Tuning a nanobody against a clostridial nucleotidyltransferase domain

The target was a nucleotidyltransferase domain-containing protein from Clostridia. Its site combined a helix bearing aromatic and acidic side chains with a neighboring strand and loops.

Target sequence: MSKVPEWKPSEDFIREYVRRVKEKEERLAARKKAALEKARAVAELLKKKYGAEKVMLYGSLAGWSRFHERSDIDIMVWGFKGDFWRMQVEVEETAFPFECSVVCEEAHNS

Starting nanobody sequence: EVQLVESGGGVVQPGRSLRLSCAASGFTISSYAVHWVRQAPGKGLEWIGNINRRGRANYNPSLKSLVTISRDDSTNTLYLQMNSLRAEDTAIYYCARRKFDYTSSDIEGKFYWGKGTLVTVSS

The predicted pose of the binder on its target:
Amino acid sequence: MSKVPEWKPSEDFIREYVRRVKEKEERLAARKKAALEKARAVAELLKKKYGAEKVMLYGSLAGWSRFHERSDIDIMVWGFKGDFWRMQVEVEETAFPFECSVVCEEAHNS
Amino acid sequence: EVQLVESGGGVVQPGRSLRLSCAASGFTISSYAVHWVRQAPGKGLEWIGNINRRGRANYNPSLKSLVTISRDDSTNTLYLQMNSLRAEDTAIYYCARRKFDYTSSDIEGKFYWGKGTLVTVSS
């Protein structure tokens, strides 16, 4: 009766694999924290300069899906007043290096 | 050098559709946010929308149901699809790429501009 030899990864392979996984997790956590700081700055801009009555995160940063290396900042705003083009440019500058999408909703139906 | 060349403009009847192109050279179109902006006779610049580096389009809410922005990375070209055209859509249409290394505080100075393409919506 013969046994099939069990394959086992080397100790070095396991150590390197665990290290790479931990480094990736740390990078994602740091990226999420930085994205939240930028999202807050965008929300303050929308409220103070553009009259926003309500500003809400959605998407992966808000926990609706998994946050990953390419995740954007997704923001919904009610009561926006002012020039959309200026707002888009200022949001791009404020959110850099993250891409930020701002969706405007009507305040009357909140 | 950075160049943007718009094309596809002309005279069209109300209610028709039209697709504008913006051929980019001197940079990879997917590496920057690129915008569509128009200027009607006697009016200021009106933002239509943009497409970001990840290919996600954002629109002026007043135009959202009428326009679609897309990008073809293999031809380095940006597109603007316009539907149900009206006389008020008569304008010069520009594509514009963000500068990240700029000195101007004016919004227009924050972009490299094309020369524009004229769209006239007329019976």

All structures and effects on binding were computed from a model of the interface, not measured. Residues are numbered sequentially along each chain, without an antibody numbering scheme.

In the starting complex, the nanobody's framework lay against Phe84, Trp85 and Gln88 of the target helix. Of its complementarity-determining regions (CDRs), CDR1 and CDR3 also met this helix, while CDR2 reached the acidic loop residues Asp72, Asp74 and Glu99.

The CDR3 mutation E108N was predicted to be beneficial. Glu108 had no stable partner, whereas Asn108 hydrogen-bonded to target Trp85. Binder Arg53 and Arg98 gained backbone-mediated hydrogen bonds to target Glu99 and Val89, respectively, although binder Ile107 left Trp85. A neutral amide may have suited these surroundings better than a carboxylate. This became the best design so far.

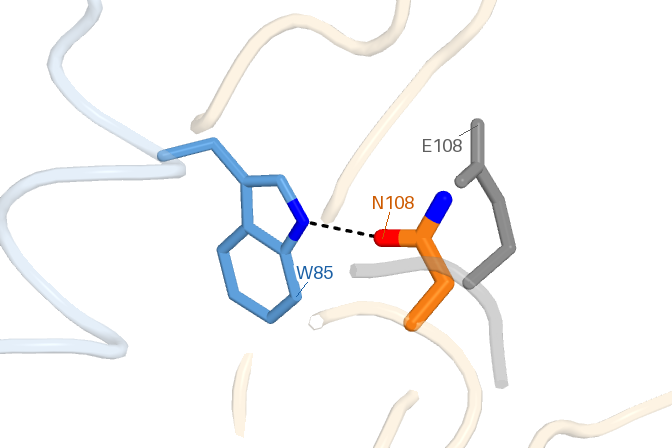
E108N, with the old side chain in gray, the new one in orange and target Trp85 in blue. Throughout, dashed lines are the polar contacts of just the one model drawn; a bond that most other predictions lack is treated as absent in the text.

On that background, R54T in CDR2 was predicted to be neutral and was not kept. A salt bridge to target Asp72 became a hydrogen bond, and binder Asn58 settled against target Ser101, suggesting that the charge at position 54 was dispensable.

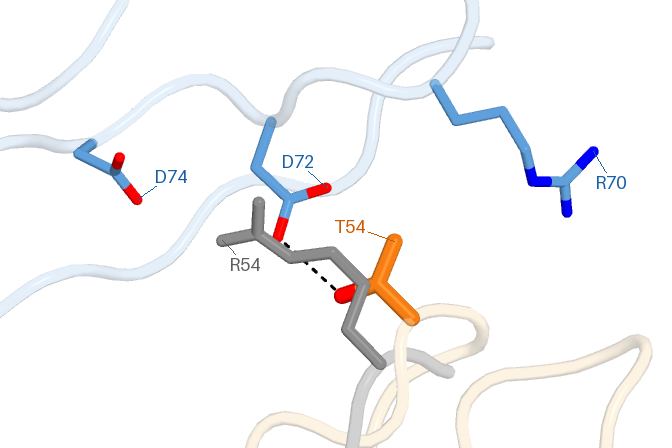
R54T with target Arg70, Asp72 and Asp74.

Next door, R53Y was predicted to be deleterious. Tyrosine still touched target Glu99 and hydrogen-bonded to Asp72 and the Arg70 backbone, but it gave up the salt bridge and backbone hydrogen bond to Glu99. These apparently mattered more than relieving the repulsion between binder Arg53 and target Arg70.

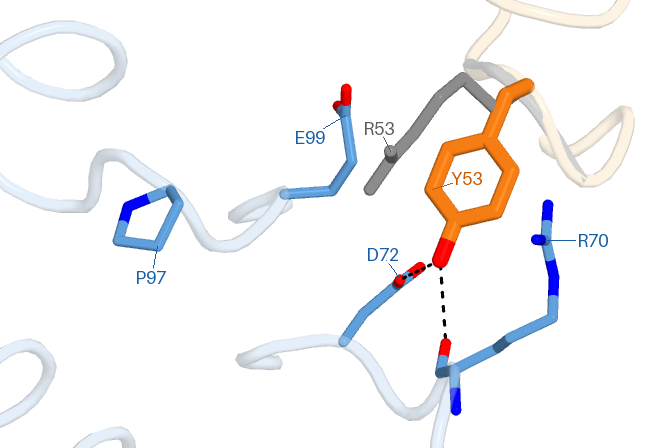
R53Y among target Arg70, Asp72, Pro97 and Glu99.

In CDR1, the prediction for A33L was neutral, so alanine stayed. Ala33 only grazed target Glu92 and Glu99, while Leu33 pressed against Glu92 and bonded to Glu99 through its backbone. Losses elsewhere, including the salt bridges from binder Arg56 to target Asp74 and binder Arg98 to target Glu92, may have offset these gains.

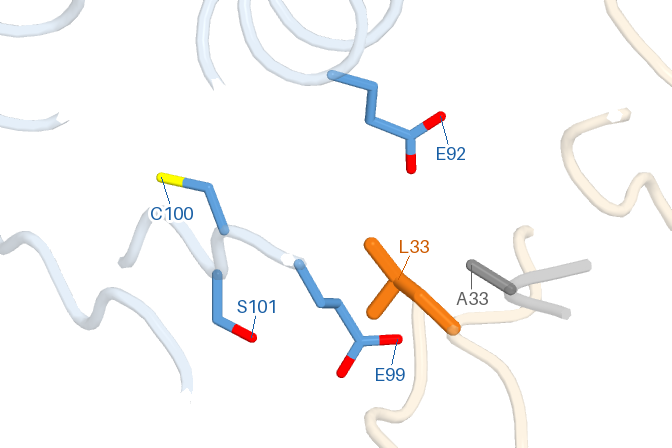
A33L beside target Glu92, Glu99, Cys100 and Ser101.

H35N, also in CDR1, had a deleterious predicted effect. Both side chains rested on target Trp85, but only histidine hydrogen-bonded to Glu92, perhaps because asparagine was too short. Binder Leu45 also lost contact with Trp85, and binder Arg98 lost its bond to the target Val89 backbone.

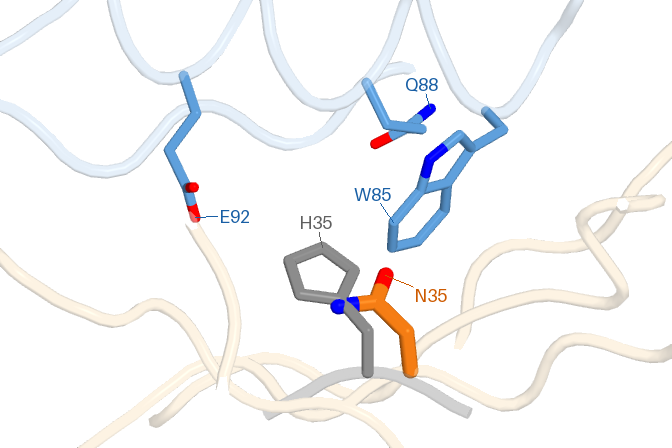
H35N with target Trp85, Gln88 and Glu92.

The CDR3 mutation R98W was predicted to be strongly deleterious. Arg98 had formed a salt bridge with target Glu92, hydrogen-bonded to the Val89 backbone and lain against Glu93. Tryptophan kept only the Glu93 contact. A rigid, uncharged ring was probably a poor substitute for a flexible cation on this acidic stretch of helix.

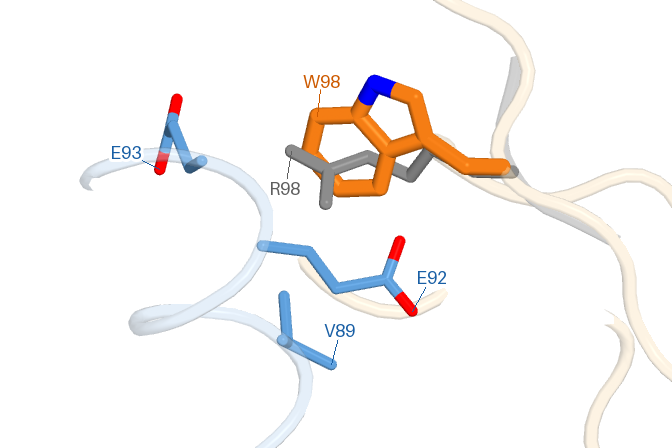
R98W with target Val89, Glu92 and Glu93.

K110N was computed to be neutral and was set aside. It removed the salt bridge from this CDR3 position to target Glu93, and binder Arg98 lost its own to Glu92. Salt bridges along the helix thus did not all seem essential.

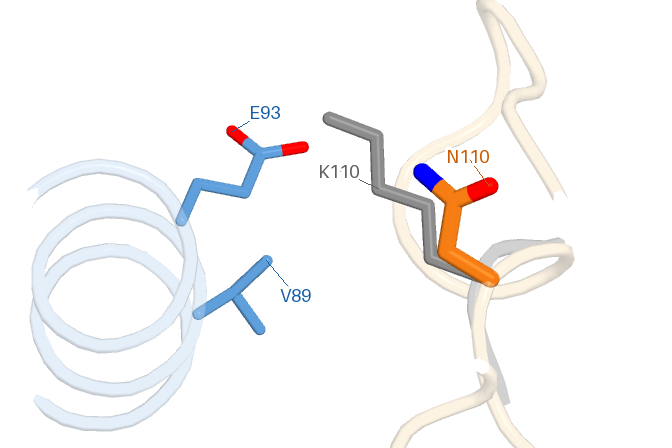
K110N near target Val89 and Glu93.

At position 108, N108F was predicted to be deleterious. Phenylalanine replaced the hydrogen bond to target Trp85 with nonpolar contact. Binder His35 came off Trp85, and the bonds that binder Arg53 and Arg98 had gained with Asn108 disappeared, so the bulky ring may have unsettled the wider interface.

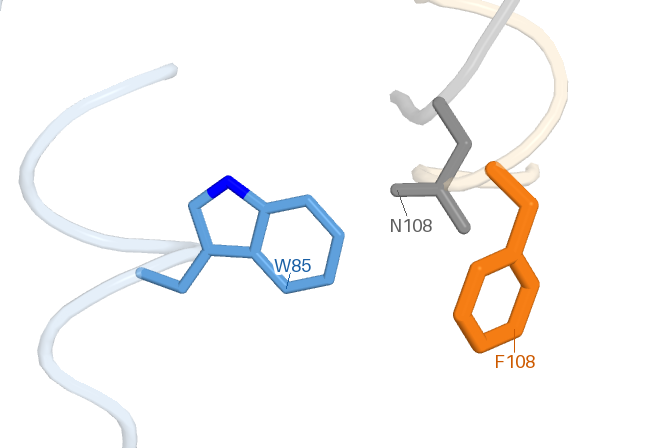
N108F beside target Trp85.

The prediction for N108S was deleterious. Serine, though polar, made no lasting target contact, possibly for lack of reach. Binder Ile107 returned to target Trp85, but binder Arg98 lost its bond to the target Val89 backbone.

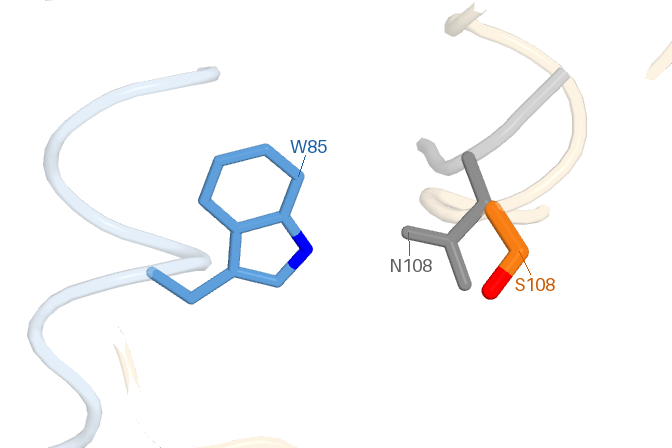
N108S beside target Trp85.

N108R, which introduced a long, charged side chain, was predicted to be deleterious too, and Asn108 remained. Arginine found no stable partner. Despite gains elsewhere, binder His35 and Asn60 lost their contacts with target Trp85 and Phe84, respectively. As with phenylalanine and serine, the bond from binder Arg98 to target Val89 vanished, hinting at a shared indirect cost.

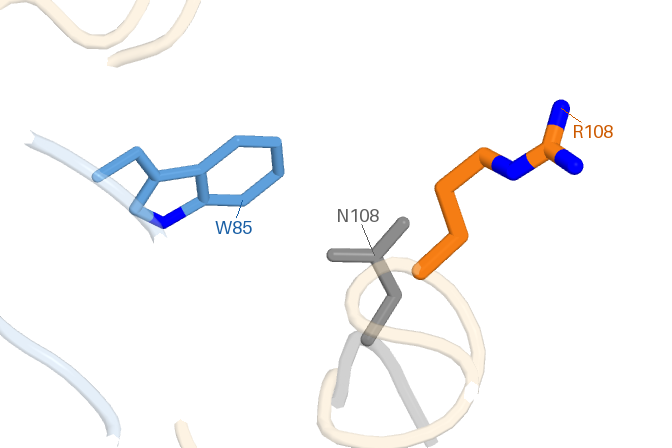
N108R beside target Trp85.

Back in CDR2, R54N had a neutral predicted effect and was not adopted. Like threonine, asparagine traded the salt bridge with target Asp72 for a hydrogen bond, again implying that an uncharged polar residue sufficed.

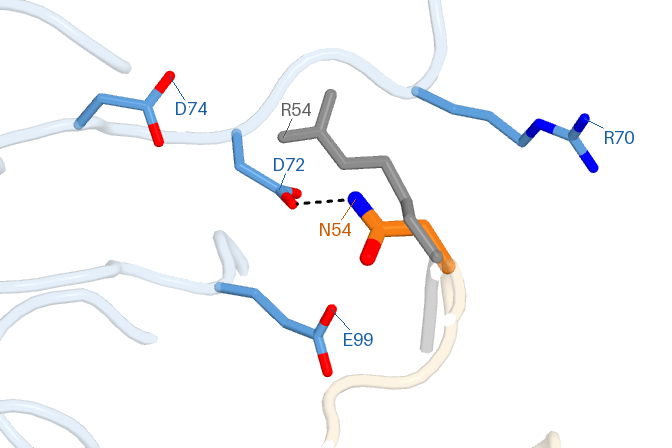
R54N among target Arg70, Asp72, Asp74 and Glu99.

N52V was predicted to be neutral, leaving the best design so far unchanged. Valine leaned on target Glu99 just as asparagine had, so this CDR2 contact did not appear to require an amide.

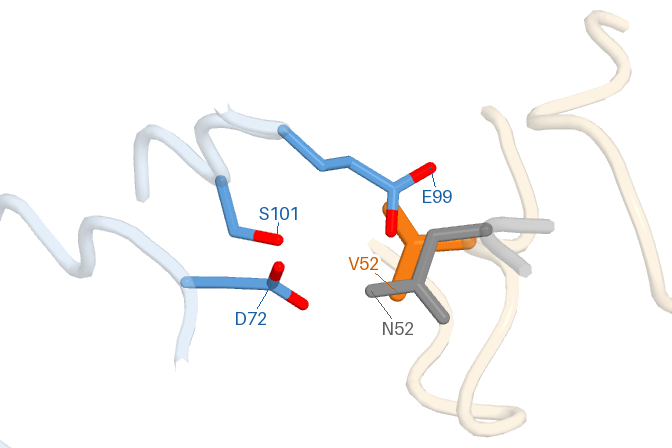
N52V with target Asp72, Glu99 and Ser101.

The mutation A33M was predicted to be beneficial. Where alanine had scarcely reached the target, Met33 lay against Glu99 and formed a backbone hydrogen bond to it. Binder Asn52 shifted from Glu99 to a hydrogen bond with target Ser101, and binder Asn50 bonded to target Gln88. Leucine had made the same backbone bond without benefit, so the advantage may have come from the fit of methionine's flexible, unbranched side chain. The best design so far now carried E108N and A33M.

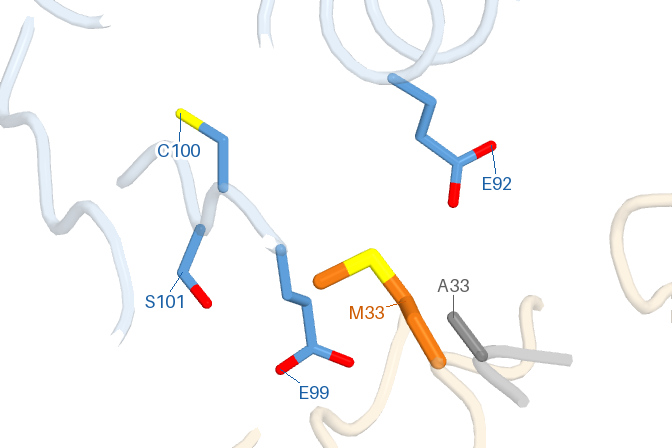
A33M beside target Glu92, Glu99, Cys100 and Ser101.

Against this design, K110F was predicted to be neutral, and lysine was retained. The ring merely brushed target Glu93, with which lysine had formed a salt bridge. As with K110N, that charge pair seemed to contribute little.

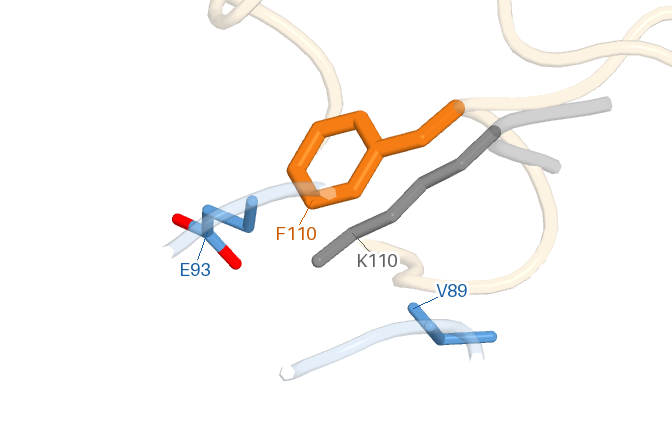
K110F near target Val89 and Glu93.

For F100V in CDR3, the computed effect was neutral, and Phe100 stayed. Its ring had rested against target Phe96, whereas valine made no persistent contact. This aromatic pairing was presumably a minor part of the interface.

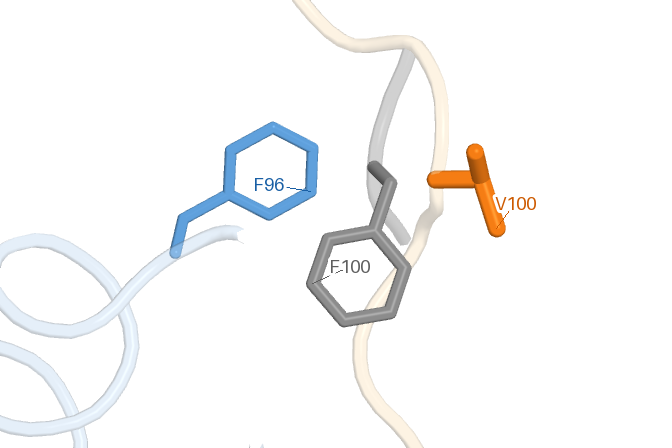
F100V with target Phe96.

N52Y was predicted to be neutral and was not carried forward. Tyrosine exchanged the hydrogen bond to target Ser101 for packing against Glu99 and Ser101. Binder Asn58 gained a bond to the target Val102 backbone, while binder Met33 and Asn50 lost theirs to target Glu99 and Gln88. The changes may have roughly canceled.

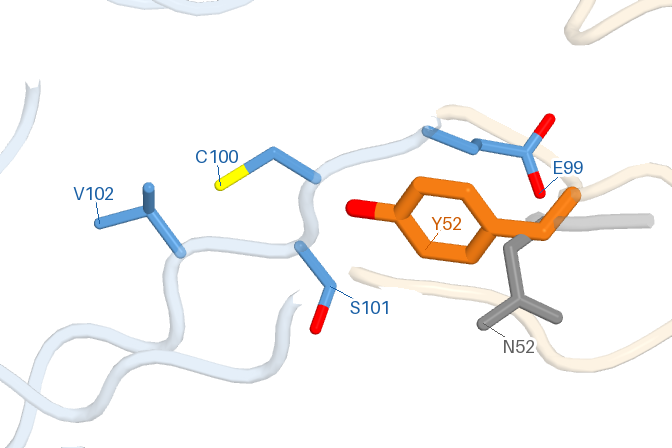
N52Y along target Glu99, Cys100, Ser101 and Val102.

In CDR3, F111Y had a beneficial predicted effect. Tyrosine preserved the ring's contacts with target Trp85 and Val89, and added both packing and a hydrogen bond with Glu92. The hydroxyl probably supplied a polar partner at little cost to the hydrophobic fit, although binder Arg54 lost its salt bridge to target Asp72. F111Y joined the best design so far.

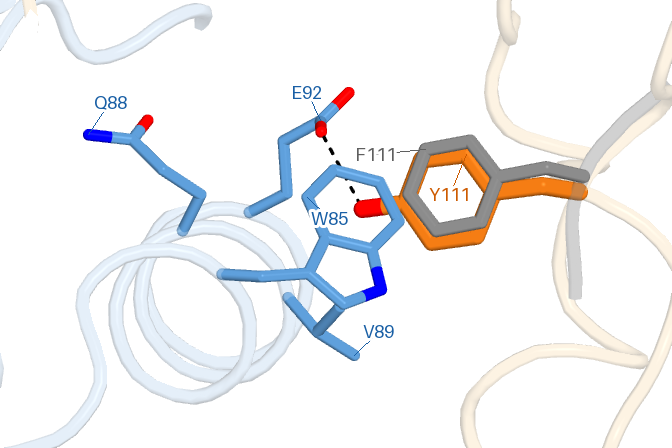
F111Y with target Trp85, Gln88, Val89 and Glu92.

On the new background, N52S was predicted to be neutral and was not kept. Serine lost the hydrogen bond to target Ser101 and only skimmed that residue and Glu99. Together with valine and tyrosine, it marked position 52 as tolerant.

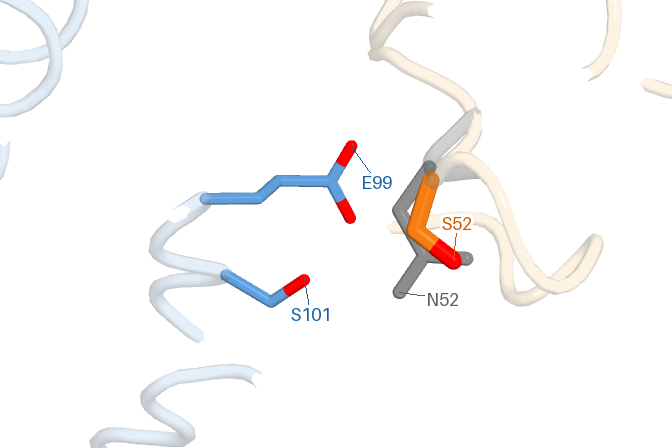
N52S near target Glu99 and Ser101.

The prediction for N108V was neutral, so asparagine stayed. Valine lost the hydrogen bond to target Trp85 and made no stable contact in its place. The contacts did not explain why it escaped the penalty of earlier replacements, though Met33 and Tyr111 were now present in the binder. The bond to Trp85 was evidently not always required.

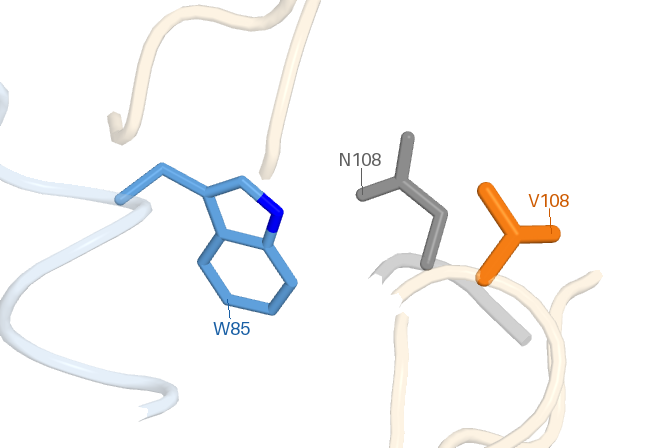
N108V beside target Trp85.

The best design overall combined A33M, E108N and F111Y. It was predicted to be far better than the start, and its interface was modeled with confidence.

Final nanobody sequence: EVQLVESGGGVVQPGRSLRLSCAASGFTISSYMVHWVRQAPGKGLEWIGNINRRGRANYNPSLKSLVTISRDDSTNTLYLQMNSLRAEDTAIYYCARRKFDYTSSDINGKYYWGKGTLVTVSS

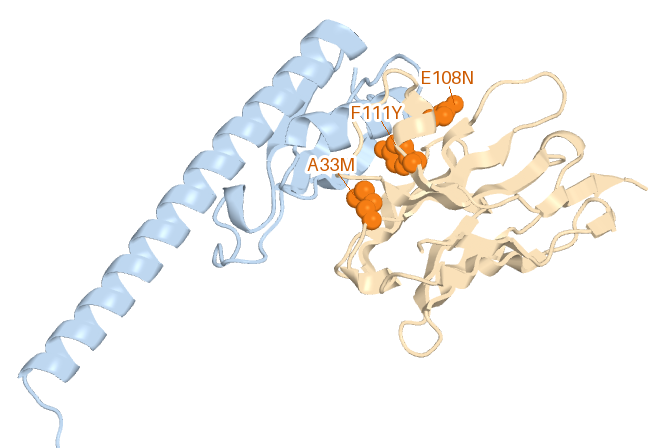
The final complex, with the target in pale blue, the binder in pale orange and the side chains that differ from the start as orange spheres.

The predictions favored a binder that covered the nonpolar part of the target helix and supplied partners for the nearby acids. Binder Val37, Leu45, Trp47 and Trp113 surrounded target Trp85, although none was varied. Along the helix, the preferred binder residues were arginine at 98, reaching target Val89, Glu92 and Glu93, and histidine at 35 and tyrosine at 111, each combining contact with Trp85 and a hydrogen bond to Glu92. Asparagine was favored at 108, with valine comparable in the final background. Beside target Glu99, the predictions favored arginine at binder position 53 and methionine at 33.

Binder positions 52, 54, 100 and 110 tolerated every replacement tried. The changes to avoid, by these predictions, were an aromatic ring in place of Arg53 or especially Arg98, asparagine in place of His35, and glutamate, arginine, phenylalanine or serine at 108.